Researcher: The target is a 4Fe-4S ferredoxin iron-sulfur binding domain protein from Caldivirga, possibly just one domain of it.

Target sequence: MLINDEAKLIVNEYALTRCARCNFCESVCPTYIAFRRRVYGPRGRIWIIMFLSQGVKLSNDESTGLLTCLGCRACDLVCPAGIRIAEAIHDAKVLLVKAALK

Starting minibinder, 80 residues: SLIELMLKGAKSEEGMKEAIKYIKDNVSAEEAYEIMLEFSPAFYEQSMKDGVSDEEMTARIKRHADIHDALLQVALEKAN

This is the structural model for those sequences.
Amino acid sequence: MLINDEAKLIVNEYALTRCARCNFCESVCPTYIAFRRRVYGPRGRIWIIMFLSQGVKLSNDESTGLLTCLGCRACDLVCPAGIRIAEAIHDAKVLLVKAALK
Amino acid sequence: SLIELMLKGAKSEEGMKEAIKYIKDNVSAEEAYEIMLEFSPAFYEQSMKDGVSDEEMTARIKRHADIHDALLQVALEKAN
Repeated sequence: MLINDEAKLIVNEYALTRCARCNFCESVCPTYIAFRRRVYGPRGRIWIIMFLSQGVKLSNDESTGLLTCLGCRACDLVCPAGIRIAEAIHDAKVLLVKAALK
Repeated sequence: SLIELMLKGAKSEEGMKEAIKYIKDNVSAEEAYEIMLEFSPAFYEQSMKDGVSDEEMTARIKRHADIHDALLQVALEKAN
């Protein structure tokens, strides 16, 4: 199964298209607070997963942003849409690692 | 162990430089990809146990990212 097909499953399972881009999750994300860059926050990581699902090749910055998520789940507590963001990011990290090891 | 070296590396600039050098000299692409999944959660858990200030947490996150970047460079260069 292609990476973009696997990423589509993640987008659908977690309903990532419900992200309203309200930025509440960024205010609590330790990596976003440290770097103040979109790719280091949960909102940016959601959109990186959606880019993967569309077959877009990630830049090094986007890959690093996705892969450096700490797994703390703080973003899930504040998301108004109820998205399980941390789980979606974890599944995407596993997808990238498995694809690279092939 | 490699995970212990990387966790120690997040705690100081000197430790970070040692971890990065070790990764570049000794770690295969497969090992780099596998340890990436473990490193970031383990780093967070250790820092919470240590009870560090917000300022120290920010510094540790930046070092963690540099160590992670070394893993990614090894993984990308040697996987090709």

What is the site like?

Modeller: It is mostly helical and fairly hydrophobic. Binder helix 3 covers target Val94, Val97, Leu101 and a loop bearing Leu70, while helix 4 meets target Pro30, Ala34, Phe35, Leu67 and Thr68. All structures and outcomes here are computed predictions, not measurements.

Researcher: Is T58N bad news for binding?

Modeller: No, predicted binding rises, making this the current lead. Binder Asn58 rests against target Ala34, as threonine did. Elsewhere, binder Met36 gains contact with target Leu67, and binder Ile61 with target Phe35, so the benefit may be indirect.

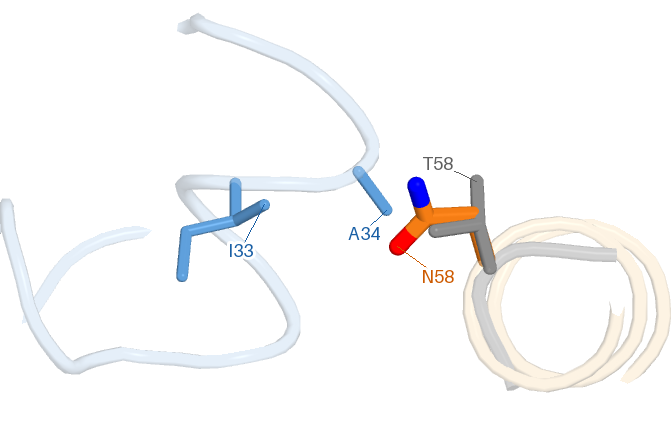
T58N beside target Ile33 and Ala34, with the old side chain gray, the new orange and target residues blue. Throughout, dashed lines are the polar contacts of just the one model drawn; only those that persist from model to model count as bonds in the text.

Researcher: With S40A+I61A, is binding increased, decreased or unchanged?

Modeller: Greatly decreased in the prediction, with no reliable placement. Binder Ser40 touched target Leu70, and binder Ile61 spanned target Pro30, Thr31, Ala34 and Phe35. Alanine probably cannot fill that patch, though either change could be responsible.

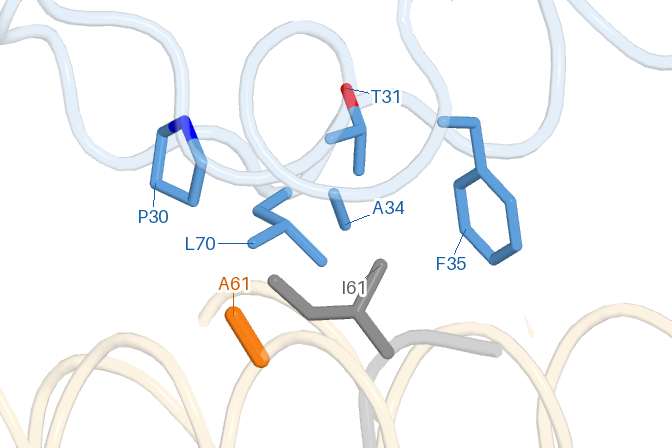
I61A with target Pro30, Thr31, Ala34, Phe35 and Leu70.

Researcher: Would L37T+N58T be a gain or a loss?

Modeller: A predicted loss. Binder Thr37 keeps leucine's contacts with target Lys93 and Val97 but misses Val94. Binder residue 58 still meets target Ala34, yet undoing the earlier improvement may also cost something.

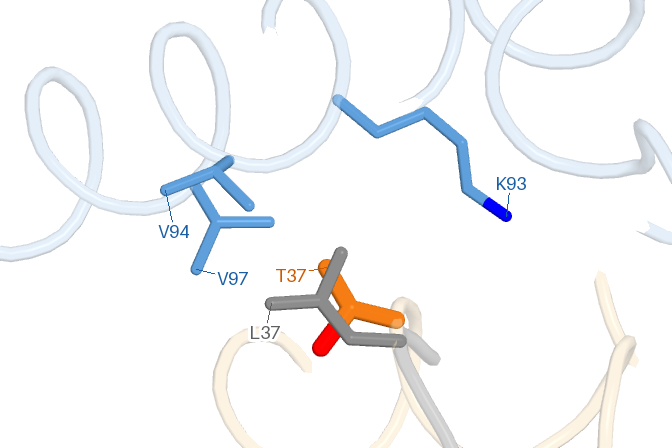
L37T with target Lys93, Val94 and Val97.

Researcher: Does K62G+D69L weaken or strengthen the grip?

Modeller: It sharply weakens the modelled grip, leaving the pose uncertain. Binder Lys62 lay against target Phe35, and binder Asp69 hydrogen-bonded to target Thr64. Neither replacement can do the same job, and glycine may also loosen the helix.

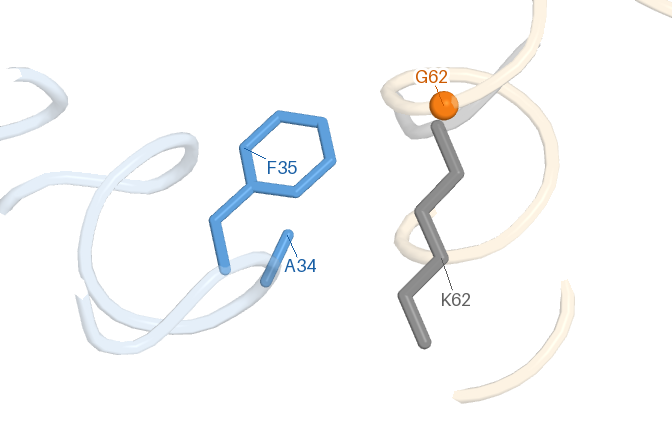
K62G with target Ala34 and Phe35.

Researcher: Is Y33I+H64Q bad news?

Modeller: Yes, predicted binding suffers. Binder Ile33 retains target Ala100 and Leu101 but lacks tyrosine's reach to Val97, and binder Glu30 leaves target Leu101. Binder Gln64 keeps histidine's contact with target Thr68 and adds a hydrogen bond to its backbone, apparently without compensating.

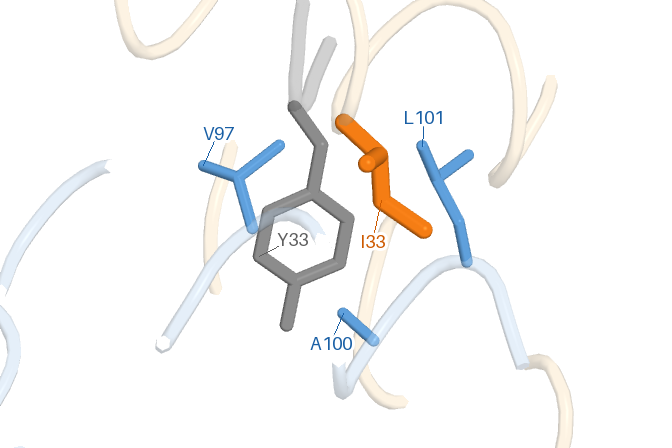
Y33I with target Val97, Ala100 and Leu101.

Researcher: How would you classify binding after E4A+D69E?

Modeller: Increased, by prediction, and both changes join the current lead. Binder position 4, on helix 1, has no lasting target contact either way. Binder Glu69 loses aspartate's hydrogen bond to target Thr64, only grazing that residue and target Tyr40. The contacts don't explain this gain.

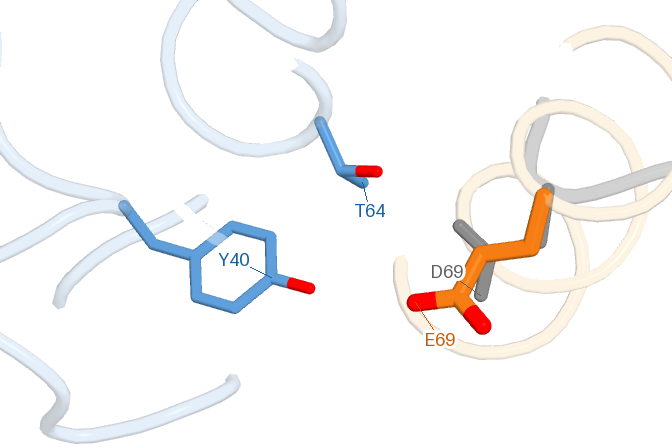
D69E with target Tyr40 and Thr64.

Researcher: Is F39L+M57F a gain or a loss?

Modeller: A computed gain, so both are carried forward. Binder Phe57 settles against target Pro30, where methionine made no stable contact. Aromatic rings pair well with proline, which may explain it, but F39L could contribute despite staying off the interface.

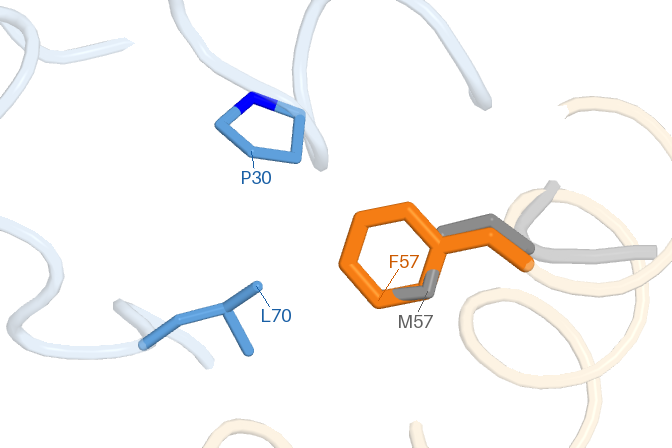
M57F with target Pro30 and Leu70.

Researcher: Does Y33N+L72F tighten or loosen the hold?

Modeller: It loosens the predicted hold greatly. Binder Asn33 keeps target Leu101 but loses Val97 and Ala100. Binder residue 72 trades target Asn60 for Ser63, Leu67 and Leu96. Binder Met36 gains target Val97, while binder Glu30 and His64 lose their contacts. Lost hydrophobic cover, added bulk or both may shift the fit.

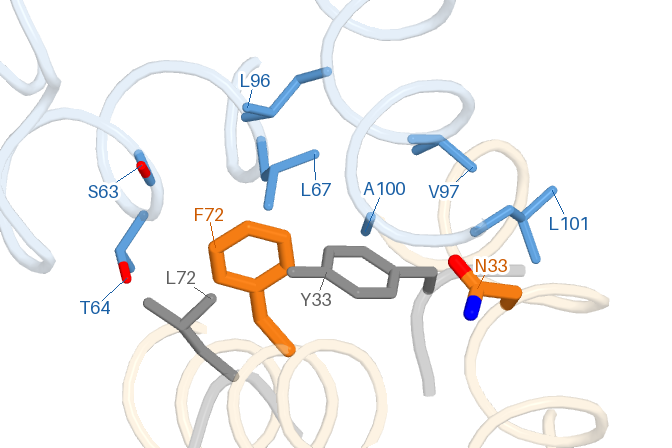
Y33N+L72F with target Ser63, Leu67, Leu96, Val97, Ala100 and Leu101.

Researcher: Is P41Q+I61L bad news for binding?

Modeller: Yes, expected binding suffers badly, and no dependable pose emerges. Binder Pro41 only brushed target Cys69, Leu70 and Lys93, whereas binder Ile61 sat against target Pro30, Thr31 and Ala34. Leucine's different branching may fit poorly, or replacing proline may reshape helix 3.

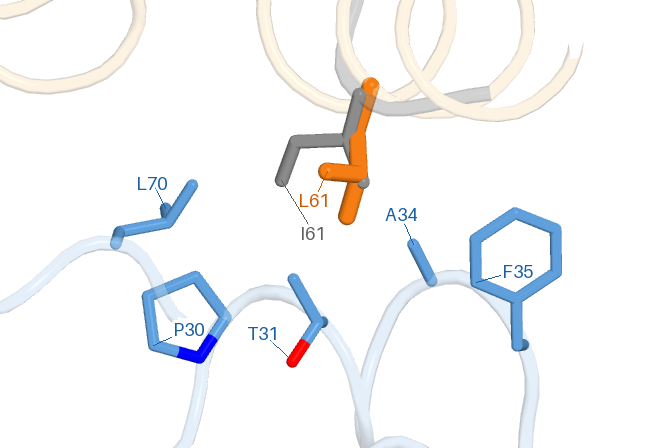
I61L, with the variant overlaid on the earlier pose, near target Pro30, Thr31, Ala34 and Phe35.

Researcher: Does F57R leave binding increased, decreased or unchanged?

Modeller: Steeply decreased, by prediction, with no trustworthy placement. This change alone replaces the binder's ring on target Pro30 with a flexible, charged side chain, which probably suits that nonpolar surface poorly.

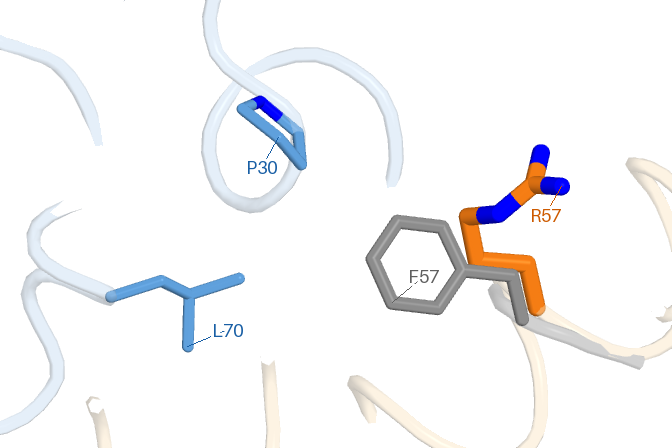
F57R with target Pro30 and Leu70.

Researcher: Would L72A be a gain or a loss?

Modeller: A large predicted loss. Binder Leu72 reached target Asn60, while alanine merely skims target Thr64, Leu67 and Thr68. Binder Ser40 and His64 also lose target Thr68, suggesting that leucine helps seat the surrounding interface.

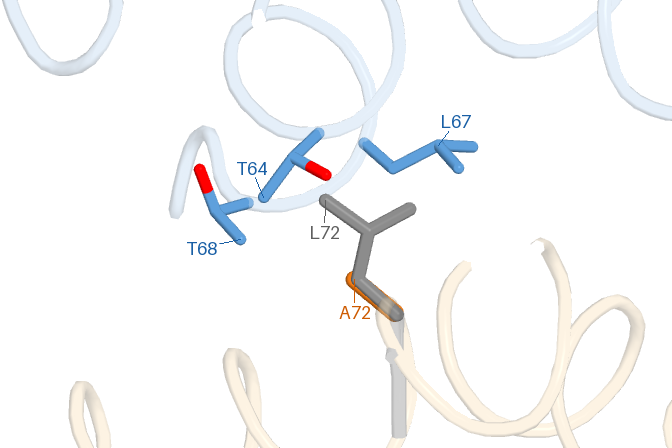
L72A, with the old binder overlaid on the new pose, near target Thr64, Leu67 and Thr68.

Researcher: Does I61L+K62M weaken or strengthen the grip?

Modeller: It weakens the computed grip severely, and the binder has no convincing pose. The original pair covered target Pro30, Thr31, Ala34 and Phe35. Both replacements are hydrophobic, so that property alone seems insufficient, though neither change is isolated.

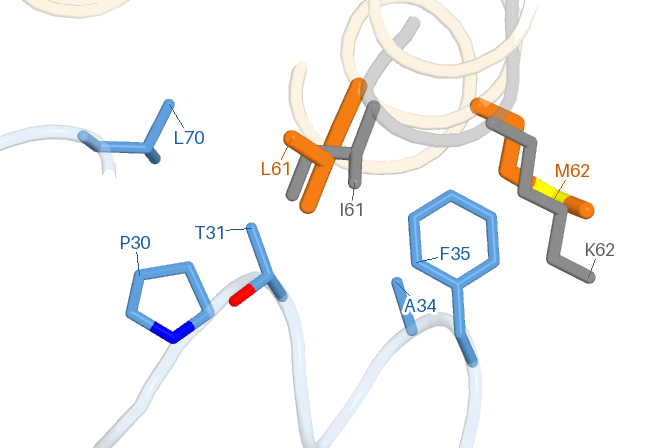
I61L+K62M with target Pro30, Thr31, Ala34 and Phe35.

Researcher: Is P41F bad news?

Modeller: Yes, predicted binding falls a long way. Binder Phe41 presses on target Gly71, replacing proline's light touch on Cys69, Leu70 and Lys93. Binder His64 loses target Thr68, and binder Glu69 approaches target Asp61, also negative. The ring may push the binder out of position.

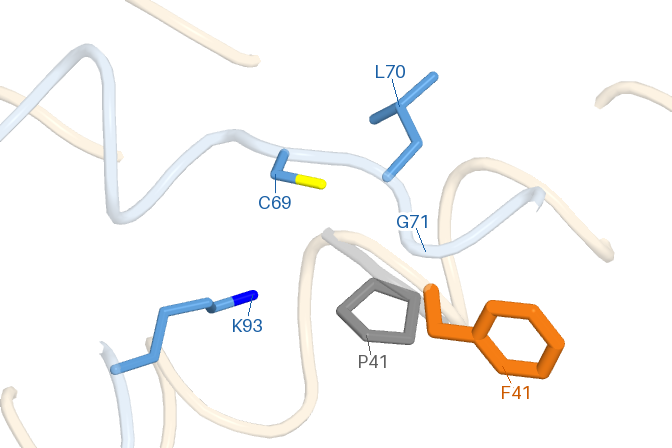
P41F with target Cys69, Leu70, Gly71 and Lys93.

Researcher: How would you classify binding after H68I?

Modeller: Decreased, in the prediction. Binder His68 covered target Leu67 and Thr68, but isoleucine keeps only Thr68. Binder Ser40 and His64 lose that threonine, and binder Leu72 loses target Asn60. The flat ring may fit better than a branched chain.

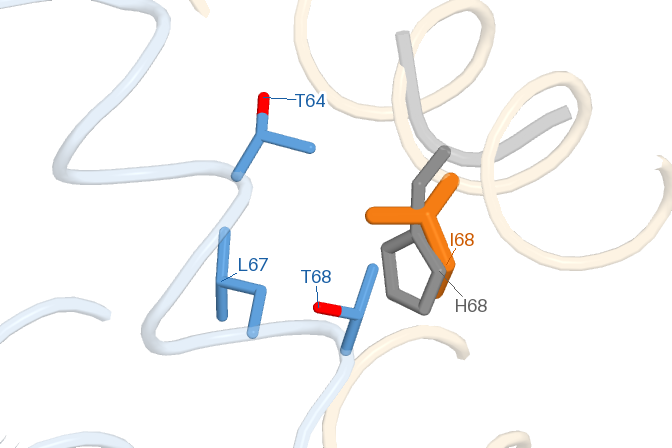
H68I with target Thr64, Leu67 and Thr68.

Researcher: Is H68L+L72Q a gain or a loss?

Modeller: A large modelled loss. Binder Leu68 retains target Leu67 and Thr68. Binder Gln72 leaves target Asn60 for Leu67 and a hydrogen bond with Thr64, while binder Glu30 and His64 lose their contacts. The new bond apparently cannot offset the altered packing, which either change might cause.

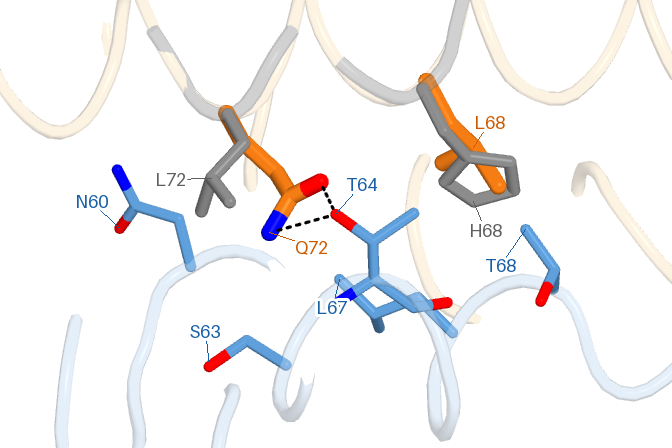
H68L+L72Q with target Asn60, Thr64, Leu67 and Thr68.

Researcher: Does Y44A strengthen or weaken the grip?

Modeller: It greatly weakens the predicted grip. Binder Tyr44 covered target Leu70 and Cys72, but alanine reaches only Leu70, and binder Glu69 nears the like-charged target Asp61. The large ring probably steadies the binder against this loop.

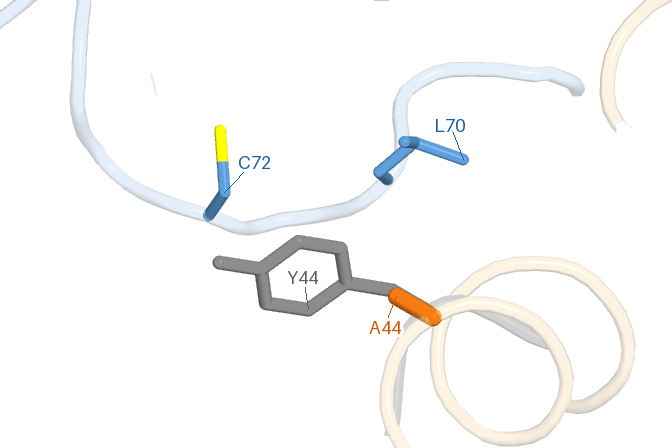
Y44A with target Leu70 and Cys72.

Researcher: Which design comes out best overall?

Modeller: The one carrying E4A+F39L+M57F+T58N+D69E. It is predicted to bind far better than the start, with a confidently modelled interface.

Final sequence: SLIALMLKGAKSEEGMKEAIKYIKDNVSAEEAYEIMLELSPAFYEQSMKDGVSDEEFNARIKRHADIHEALLQVALEKAN

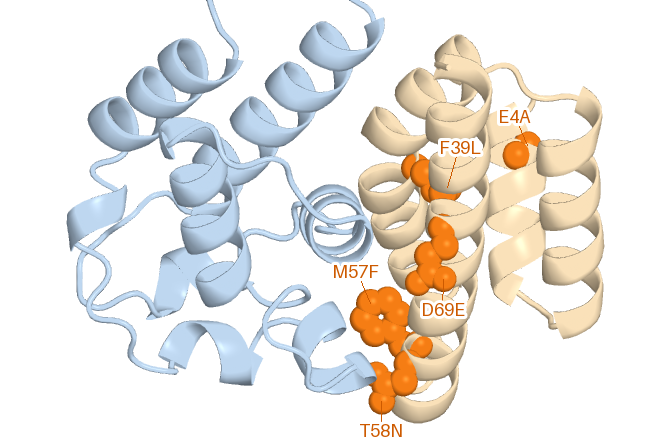
The final complex, with the target pale blue, the binder pale orange and side chains that differ from the start as orange spheres.

Researcher: What does this target want from a binder?

Modeller: The predictions favor closely fitted packing from two helices. On binder helix 3, that means aromatic Tyr44 over target Leu70 and Cys72, compact Pro41 beside that loop, and large, hydrophobic Tyr33 and Leu37 along the target helix from Lys93 to Leu101. Small, polar binder Ser40 hydrogen-bonds to the backbone of target Leu67.

On binder helix 4, they favor aromatic Phe57, polar Asn58, branched Ile61 and long Lys62 against the target patch from Pro30 to Phe35. Further along, they prefer the ring of binder His68 on target Leu67 and Thr68, and the bulk of binder Leu72 by target Asn60.

The evidence is clearest at binder positions 41, 44, 57, 58, 68 and 72, each changed alone. The predictions argue against a bulky ring at 41, arginine at 57, isoleucine at 68 and trimming 44 or 72 to alanine. More tentatively, they discourage giving up packing for a new hydrogen bond.